The target is a PTS family porter from the Terrabacteria group.

Target sequence: MKRVEHILAALGGVDNVVSIEPCVTRLRCQVRNCEQVDEQALRRAGVHGVTVQGQSVQVIVGPDADLLASDLEDLWGEDHET

Starting antibody Fv, with heavy (HC) and light (LC) chains each numbered sequentially: VH: QVQLQESGPGLVKPSETLSLTCTVSGFSVSSFALHWVRQAPGKGLEWLGVITSSGRTYYNTPFTSRLTISVDTSKNQFSLKLSSVTAADTAVYYCARLSDDDDDHWGQGTLVTVSS VL: EIVLTQSPDFQSVTPKEKVTITCRASQSVYSLLHWYQQKPDQSPKLLIKHASTLVSGIPSRFSGSGSGTDFTLTINSLEAEDAATYYCQQQAEFPMTFGQGTKLEIK

This is the structural model for those sequences.
Amino acid sequence: MKRVEHILAALGGVDNVVSIEPCVTRLRCQVRNCEQVDEQALRRAGVHGVTVQGQSVQVIVGPDADLLASDLEDLWGEDHET
Amino acid sequence: QVQLQESGPGLVKPSETLSLTCTVSGFSVSSFALHWVRQAPGKGLEWLGVITSSGRTYYNTPFTSRLTISVDTSKNQFSLKLSSVTAADTAVYYCARLSDDDDDHWGQGTLVTVSS
Amino acid sequence: EIVLTQSPDFQSVTPKEKVTITCRASQSVYSLLHWYQQKPDQSPKLLIKHASTLVSGIPSRFSGSGSGTDFTLTINSLEAEDAATYYCQQQAEFPMTFGQGTKLEIK
């Protein structure tokens, strides 16, 4: 399973994720239910830091945040935005 | 085999633009964040900037007005332009691919001297 | 901008001794702290990534530790070929920054 698949699952899967935006070295995510976010699973997936504030989740991923966001968008599919 | 190679003029006159090209092989320039780092003679390493896989650029603060990093996907190259150079810009310039979950890849470096 | 401060700036060392180099970050860099070795006229060479992960092909006498703001590179039983300048680097934020360097010489 690719790193991005582990990250998406740890955020609660496609049904839990509202948006993912890269910002420098972070992924800025919005989720539907923050209780579905598994911080330890994110760290096992190679995430270096996690901040959860309500339904906003920031994930520290390093210098390839744009690439990871693009890969997550491909995996996540367009249906989760409609 | 991943490789990066810097090329460009070794001598640049003050006030002119320093222009370097990094030719890469073994990967596409559009698939990775690509960095420029320099080192003045006898000094430490200084990160200059990055162009990300989405084409977004981030520059080190002292260079935001003088530095442009760009990609040419048809030639599989990315480049650096540093305008209005002075003797302080004399350095070895490195291009690099710095990935979180992959090995580092650095060019061998090219010395650029800014002199009349 | 995250400032990385290395200690010492310079150290003259007898072969086979243990060497410790520290790097302190002005704010948390999590585990995104790397150690490089650089010899004269060469590109930097990655030794340790993510604070403690030894890069393939690097001798096991090199090790790294720490997280957050305080990091250490250790060389157990220094070899003559380890004479070089060592840099820490953070990749937690842009601009990426390097420490000022630690030069190791052989006595």

All structures and binding effects described here are computed predictions, not laboratory measurements.

The first variant is LC A92S. LC Ala92 hydrogen-bonds through its backbone to target Thr25. By the score the variant is about level with the start, which remains the running best. Serine makes the same bond, and a backbone contact probably has little use for an added hydroxyl.

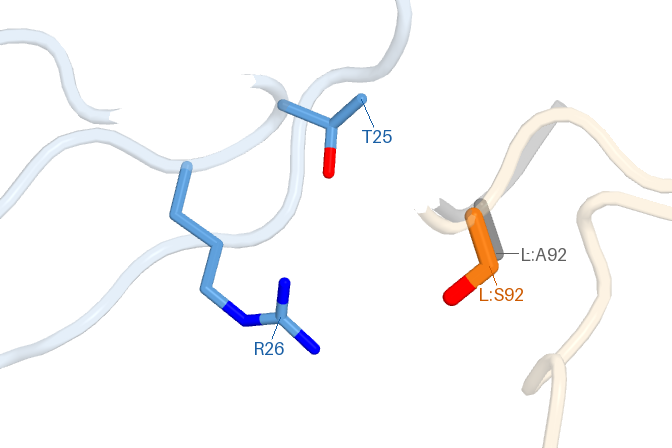
LC A92S near target Thr25 and Arg26, with the old side chain gray, the new one orange and target residues blue. Only one of the repeated predictions is pictured each time, with dashes for its possible hydrogen bonds; the description keeps to bonds found in a majority of the models.

In HC F32I/S53N, Phe32 has no stable contact beforehand, while Ser53 hydrogen-bonds to the backbone of target Leu67. The pair is far superior by the score and becomes the running best. HC Asn53 keeps that bond, adds one to target Ser70 and rests against Asp66 and Leu67 of the same helix. HC Ile32 only grazes the target. The longer reach of the amide is the likelier cause, though neither replacement is tested alone.

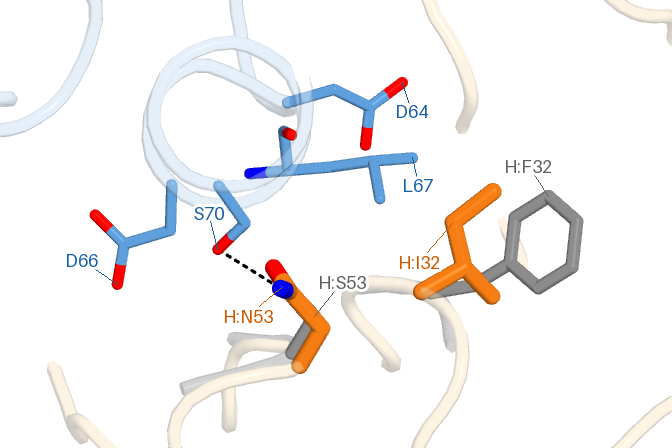
HC F32I/S53N with target Asp64, Asp66, Leu67 and Ser70.

LC S31D replaces a serine that hydrogen-bonds to target His48. This variant is superior by the score and is carried forward. Aspartate retains the bond and also lies against the histidine, plausibly because a carboxylate is a larger partner and a better acceptor for the imidazole ring.

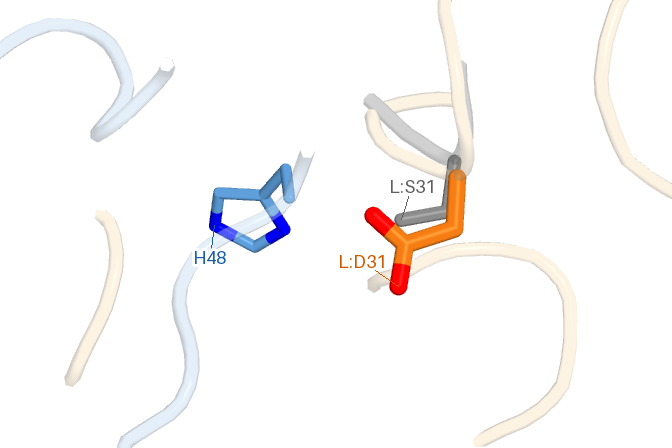
LC S31D beside target His48.

Next, HC N53S accompanies LC Y30F. HC Asn53 holds the target helix at Asp66 and Leu67, and LC Tyr30 covers target His48 and Ile60. The result is far inferior to the running best. Phenylalanine preserves both ring contacts, whereas serine keeps only the bond to Leu67. Lost helix packing is the natural suspect, but the missing tyrosine hydroxyl may also matter.

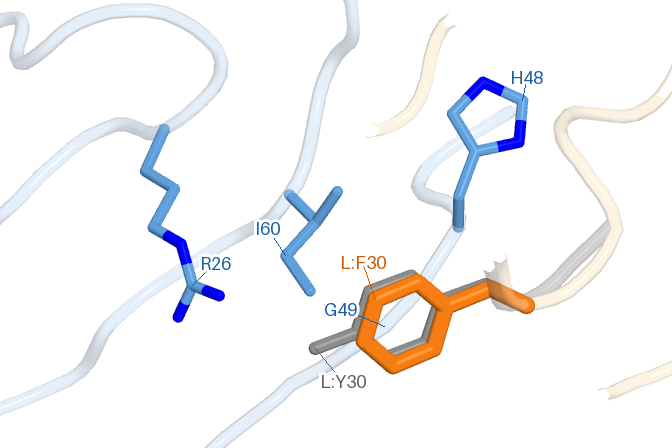
LC Y30F among target Arg26, His48, Gly49 and Ile60.

HC R56K with LC F94L alters an arginine salt-bridged to target Asp66 and a phenylalanine spanning target Val24, Thr25 and Pro63. Superior by the score, this becomes the running best. Lysine makes only glancing contact, leucine keeps just Val24, and HC Thr52 and Ser54 lose their hydrogen bonds to Asp66. In exchange, HC Val50, Tyr58 and Asp100 gain packing against target Val24, Cys23 and Pro63, respectively. Smaller side chains may let the interface settle differently, although the credit cannot be divided.

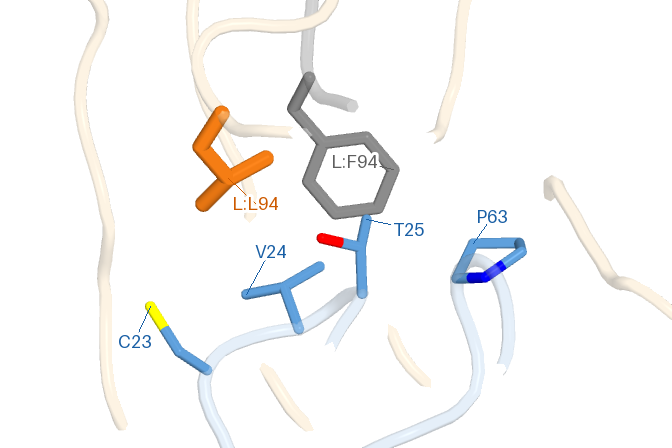
LC F94L with target Cys23, Val24, Thr25 and Pro63.

Consider HC V50T with LC L32H. The valine touches target Val24, and the leucine sits against target His48 and Gly62. By the score the pair is far inferior, and it is dropped. Threonine still meets Val24, but histidine shifts to target Ile60 and Val61, and HC Asp100 loses its hold on His48. A polar ring may disturb the arrangement around that residue, and threonine may add a cost by placing a hydroxyl beside a nonpolar group.

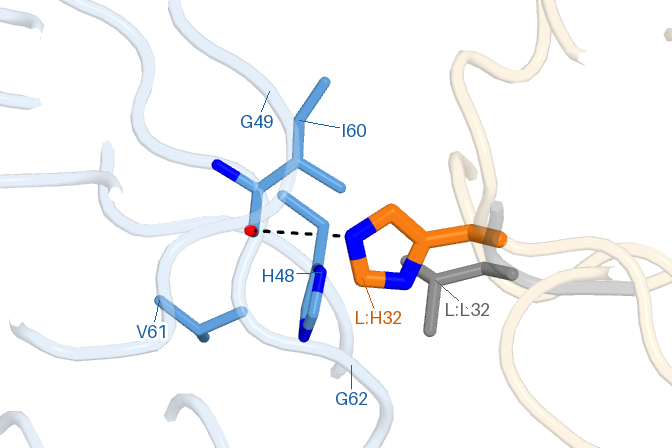
LC L32H with target His48, Gly49, Ile60, Val61 and Gly62.

HC D100S is paired with LC Q91E. HC Asp100 forms a salt bridge with target Arg3, hydrogen-bonds to His48, packs against His48 and Pro63, and bonds through its backbone to Asp64. LC Gln91 merely brushes target Thr25, Gly62 and Pro63. The variant proves far inferior to the running best. No reliable binding arrangement is predicted, so new contacts cannot be read. Serine may be too short to link the aspartate's partners.

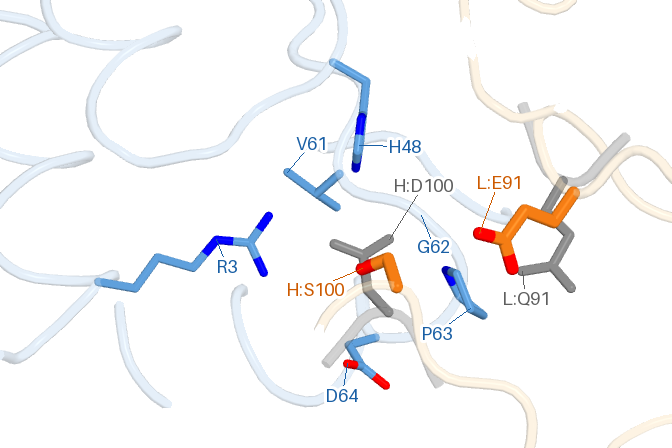
HC D100S and LC Q91E with target Arg3, His48 and Val61 through Asp64.

HC K56N with LC L32E changes a lysine skimming target Pro22 and Asp66, and the leucine against target His48 and Gly62. This combination is far inferior by the score and is set aside. Asparagine remains peripheral. Glutamate hydrogen-bonds to His48 and the Gly62 backbone, while LC Tyr30 loses its packing on His48. The new bonds probably fail to repay the cost of stripping water from a charge.

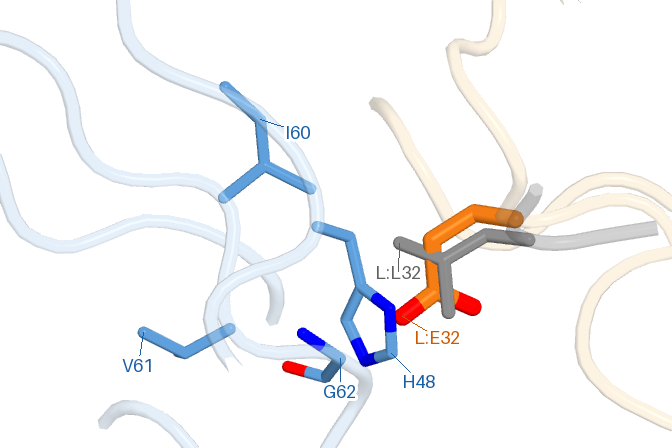
LC L32E near target His48, Ile60, Val61 and Gly62.

HC S99D replaces a serine hydrogen-bonded to target Asp64. It is inferior by the score, so serine stays. The bond disappears and two carboxylates now sit close together, which suggests repulsion in place of attraction.

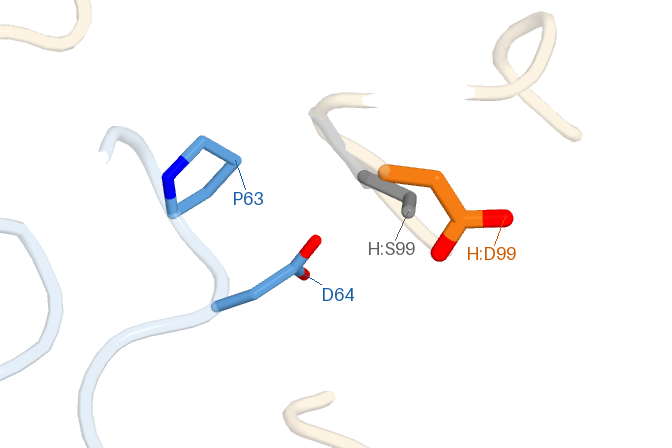
HC S99D beside target Pro63 and Asp64.

LC Q91E now appears alone, at the glutamine lightly touching target Thr25, Gly62 and Pro63. The variant is inferior to the running best. Glutamate presses against Pro63, whose ring offers nothing to balance a charge. The loss is smaller than with HC D100S included, implying that the serine did harm of its own there.

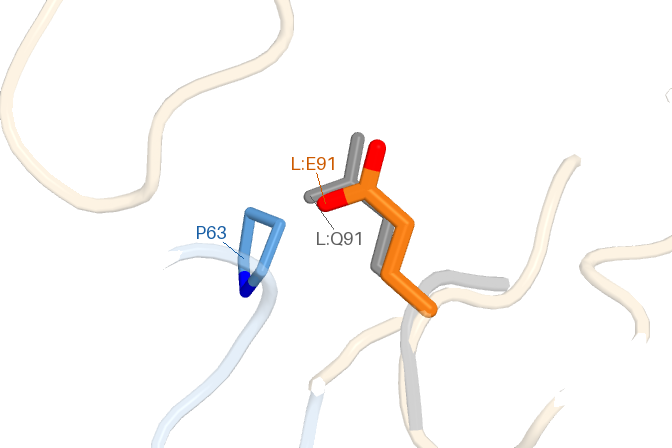
LC Q91E next to target Pro63.

In HC S31P/N53L, Ser31 starts at the edge of target Leu67, while Asn53 packs along the target helix and bonds to Leu67 and Ser70. By the score this is inferior, and neither replacement is kept. Proline makes no consistent contact. Leucine preserves the packing and bonds through its backbone to target Asp66, but loses both of asparagine's bonds. Bulk alone seems insufficient, though proline could also affect its own loop.

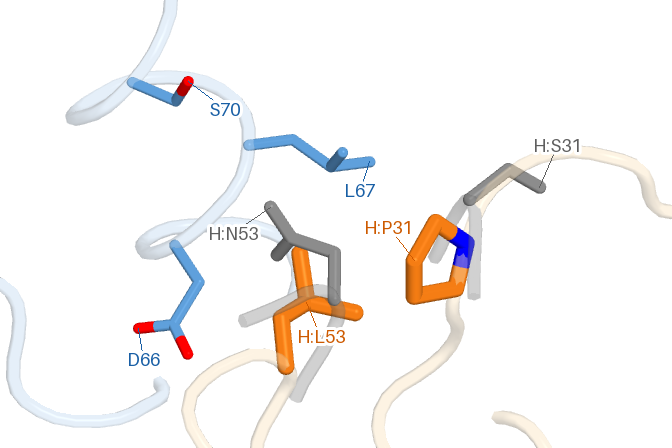
HC S31P/N53L with target Asp66, Leu67 and Ser70.

HC N53D/D100Y changes both the asparagine on the target helix and the aspartate linking target Arg3 and His48. The outcome is far inferior to the running best. HC Asp53 keeps only packing on target Leu67, perhaps because it lacks the amide's donor and brings a negative charge near Asp66. HC Tyr100 retains most contacts but loses the salt bridge. Either change could contribute.

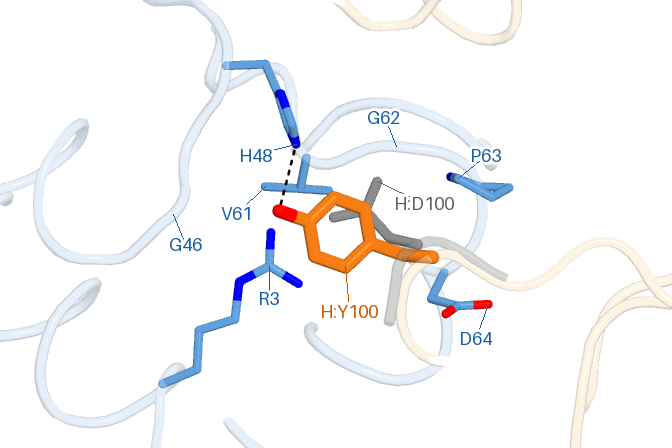
HC D100Y with target Arg3, Gly46, His48 and Val61 through Asp64.

HC S99F with LC M96T replaces the serine bonded to target Asp64 and a methionine in faint contact with target Thr25 and Pro63. Far inferior by the score, the variant is discarded. The prediction cannot place this binder with confidence, so contacts offer no explanation. Crowding by a large ring at a small polar site is one possibility.

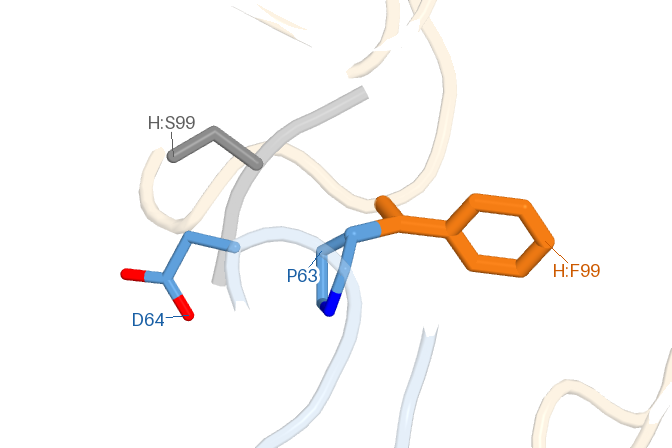
HC S99F near target Pro63 and Asp64.

HC N53S with LC L94F restores two starting residues, removing the asparagine on the target helix and the leucine on target Val24. Against the running best it is far inferior. Serine scarcely reaches the helix. Phenylalanine regains target Thr25 and Pro63, but the packing acquired earlier by HC Val50, Tyr58 and Asp100 vanishes. Both changes plausibly undo earlier gains.

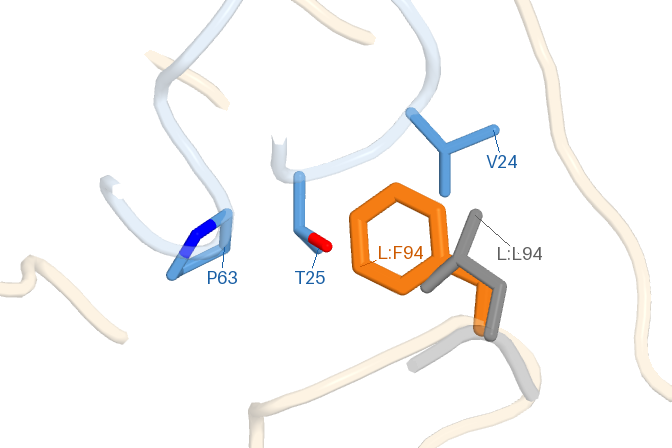
LC L94F with target Val24, Thr25 and Pro63, the old binder overlaid on the new pose.

HC L98F/D100Q involves a leucine just reaching target Pro63 and Asp64, and the aspartate engaging target Arg3, His48, Pro63 and Asp64. The variant is roughly equal by the score, leaving the running best unchanged. Glutamine loses the salt bridge but still touches Arg3 and keeps the bonds to His48 and Asp64, while phenylalanine takes over packing on Pro63. Either the charge is dispensable or the ring compensates for its loss.

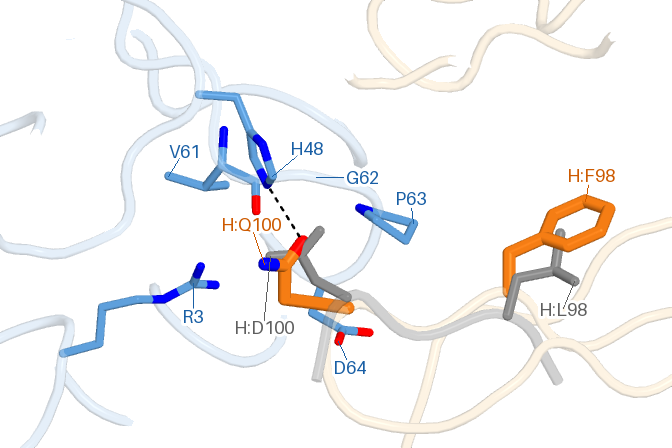
HC L98F/D100Q with target Arg3, His48 and Val61 through Asp64.

The overall best carries HC F32I/S53N/R56K and LC S31D/F94L. It is far superior to the start by the score, and its interface is predicted with confidence.

Its sequence: VH: QVQLQESGPGLVKPSETLSLTCTVSGFSVSSIALHWVRQAPGKGLEWLGVITNSGKTYYNTPFTSRLTISVDTSKNQFSLKLSSVTAADTAVYYCARLSDDDDDHWGQGTLVTVSS VL: EIVLTQSPDFQSVTPKEKVTITCRASQSVYDLLHWYQQKPDQSPKLLIKHASTLVSGIPSRFSGSGSGTDFTLTINSLEAEDAATYYCQQQAELPMTFGQGTKLEIK

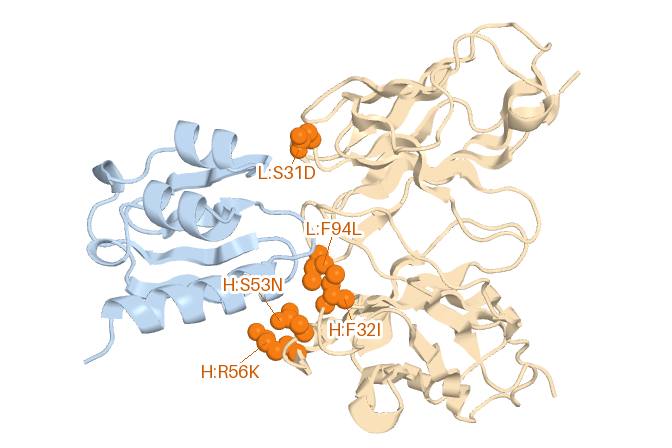
The whole final complex, with the target pale blue, the binder pale orange and side chains that differ from the start as orange spheres.

For this target, the predictions favor an amide at HC 53 that both packs and hydrogen-bonds along the helix bearing Asp66, Leu67 and Ser70. Around target His48 they favor aspartate at LC 31, the only gain shown in isolation, flanked by aromatic LC Tyr30 and nonpolar LC Leu32. Target Asp64 suits a small hydrogen-bond donor, serine, at HC 99. HC 100 appears to need a medium-sized polar side chain reaching target Arg3 and His48: aspartate, or glutamine when accompanied by HC Phe98. At target Val24, the preferred design uses hydrophobic packing from HC Val50, HC Tyr58 and LC Leu94.

The predictions disfavor acids at HC 99 and LC 91. On the less certain evidence of paired replacements, they also discourage histidine or glutamate at LC 32, a bulky ring at HC 99, serine or tyrosine at HC 100, and giving up asparagine at HC 53.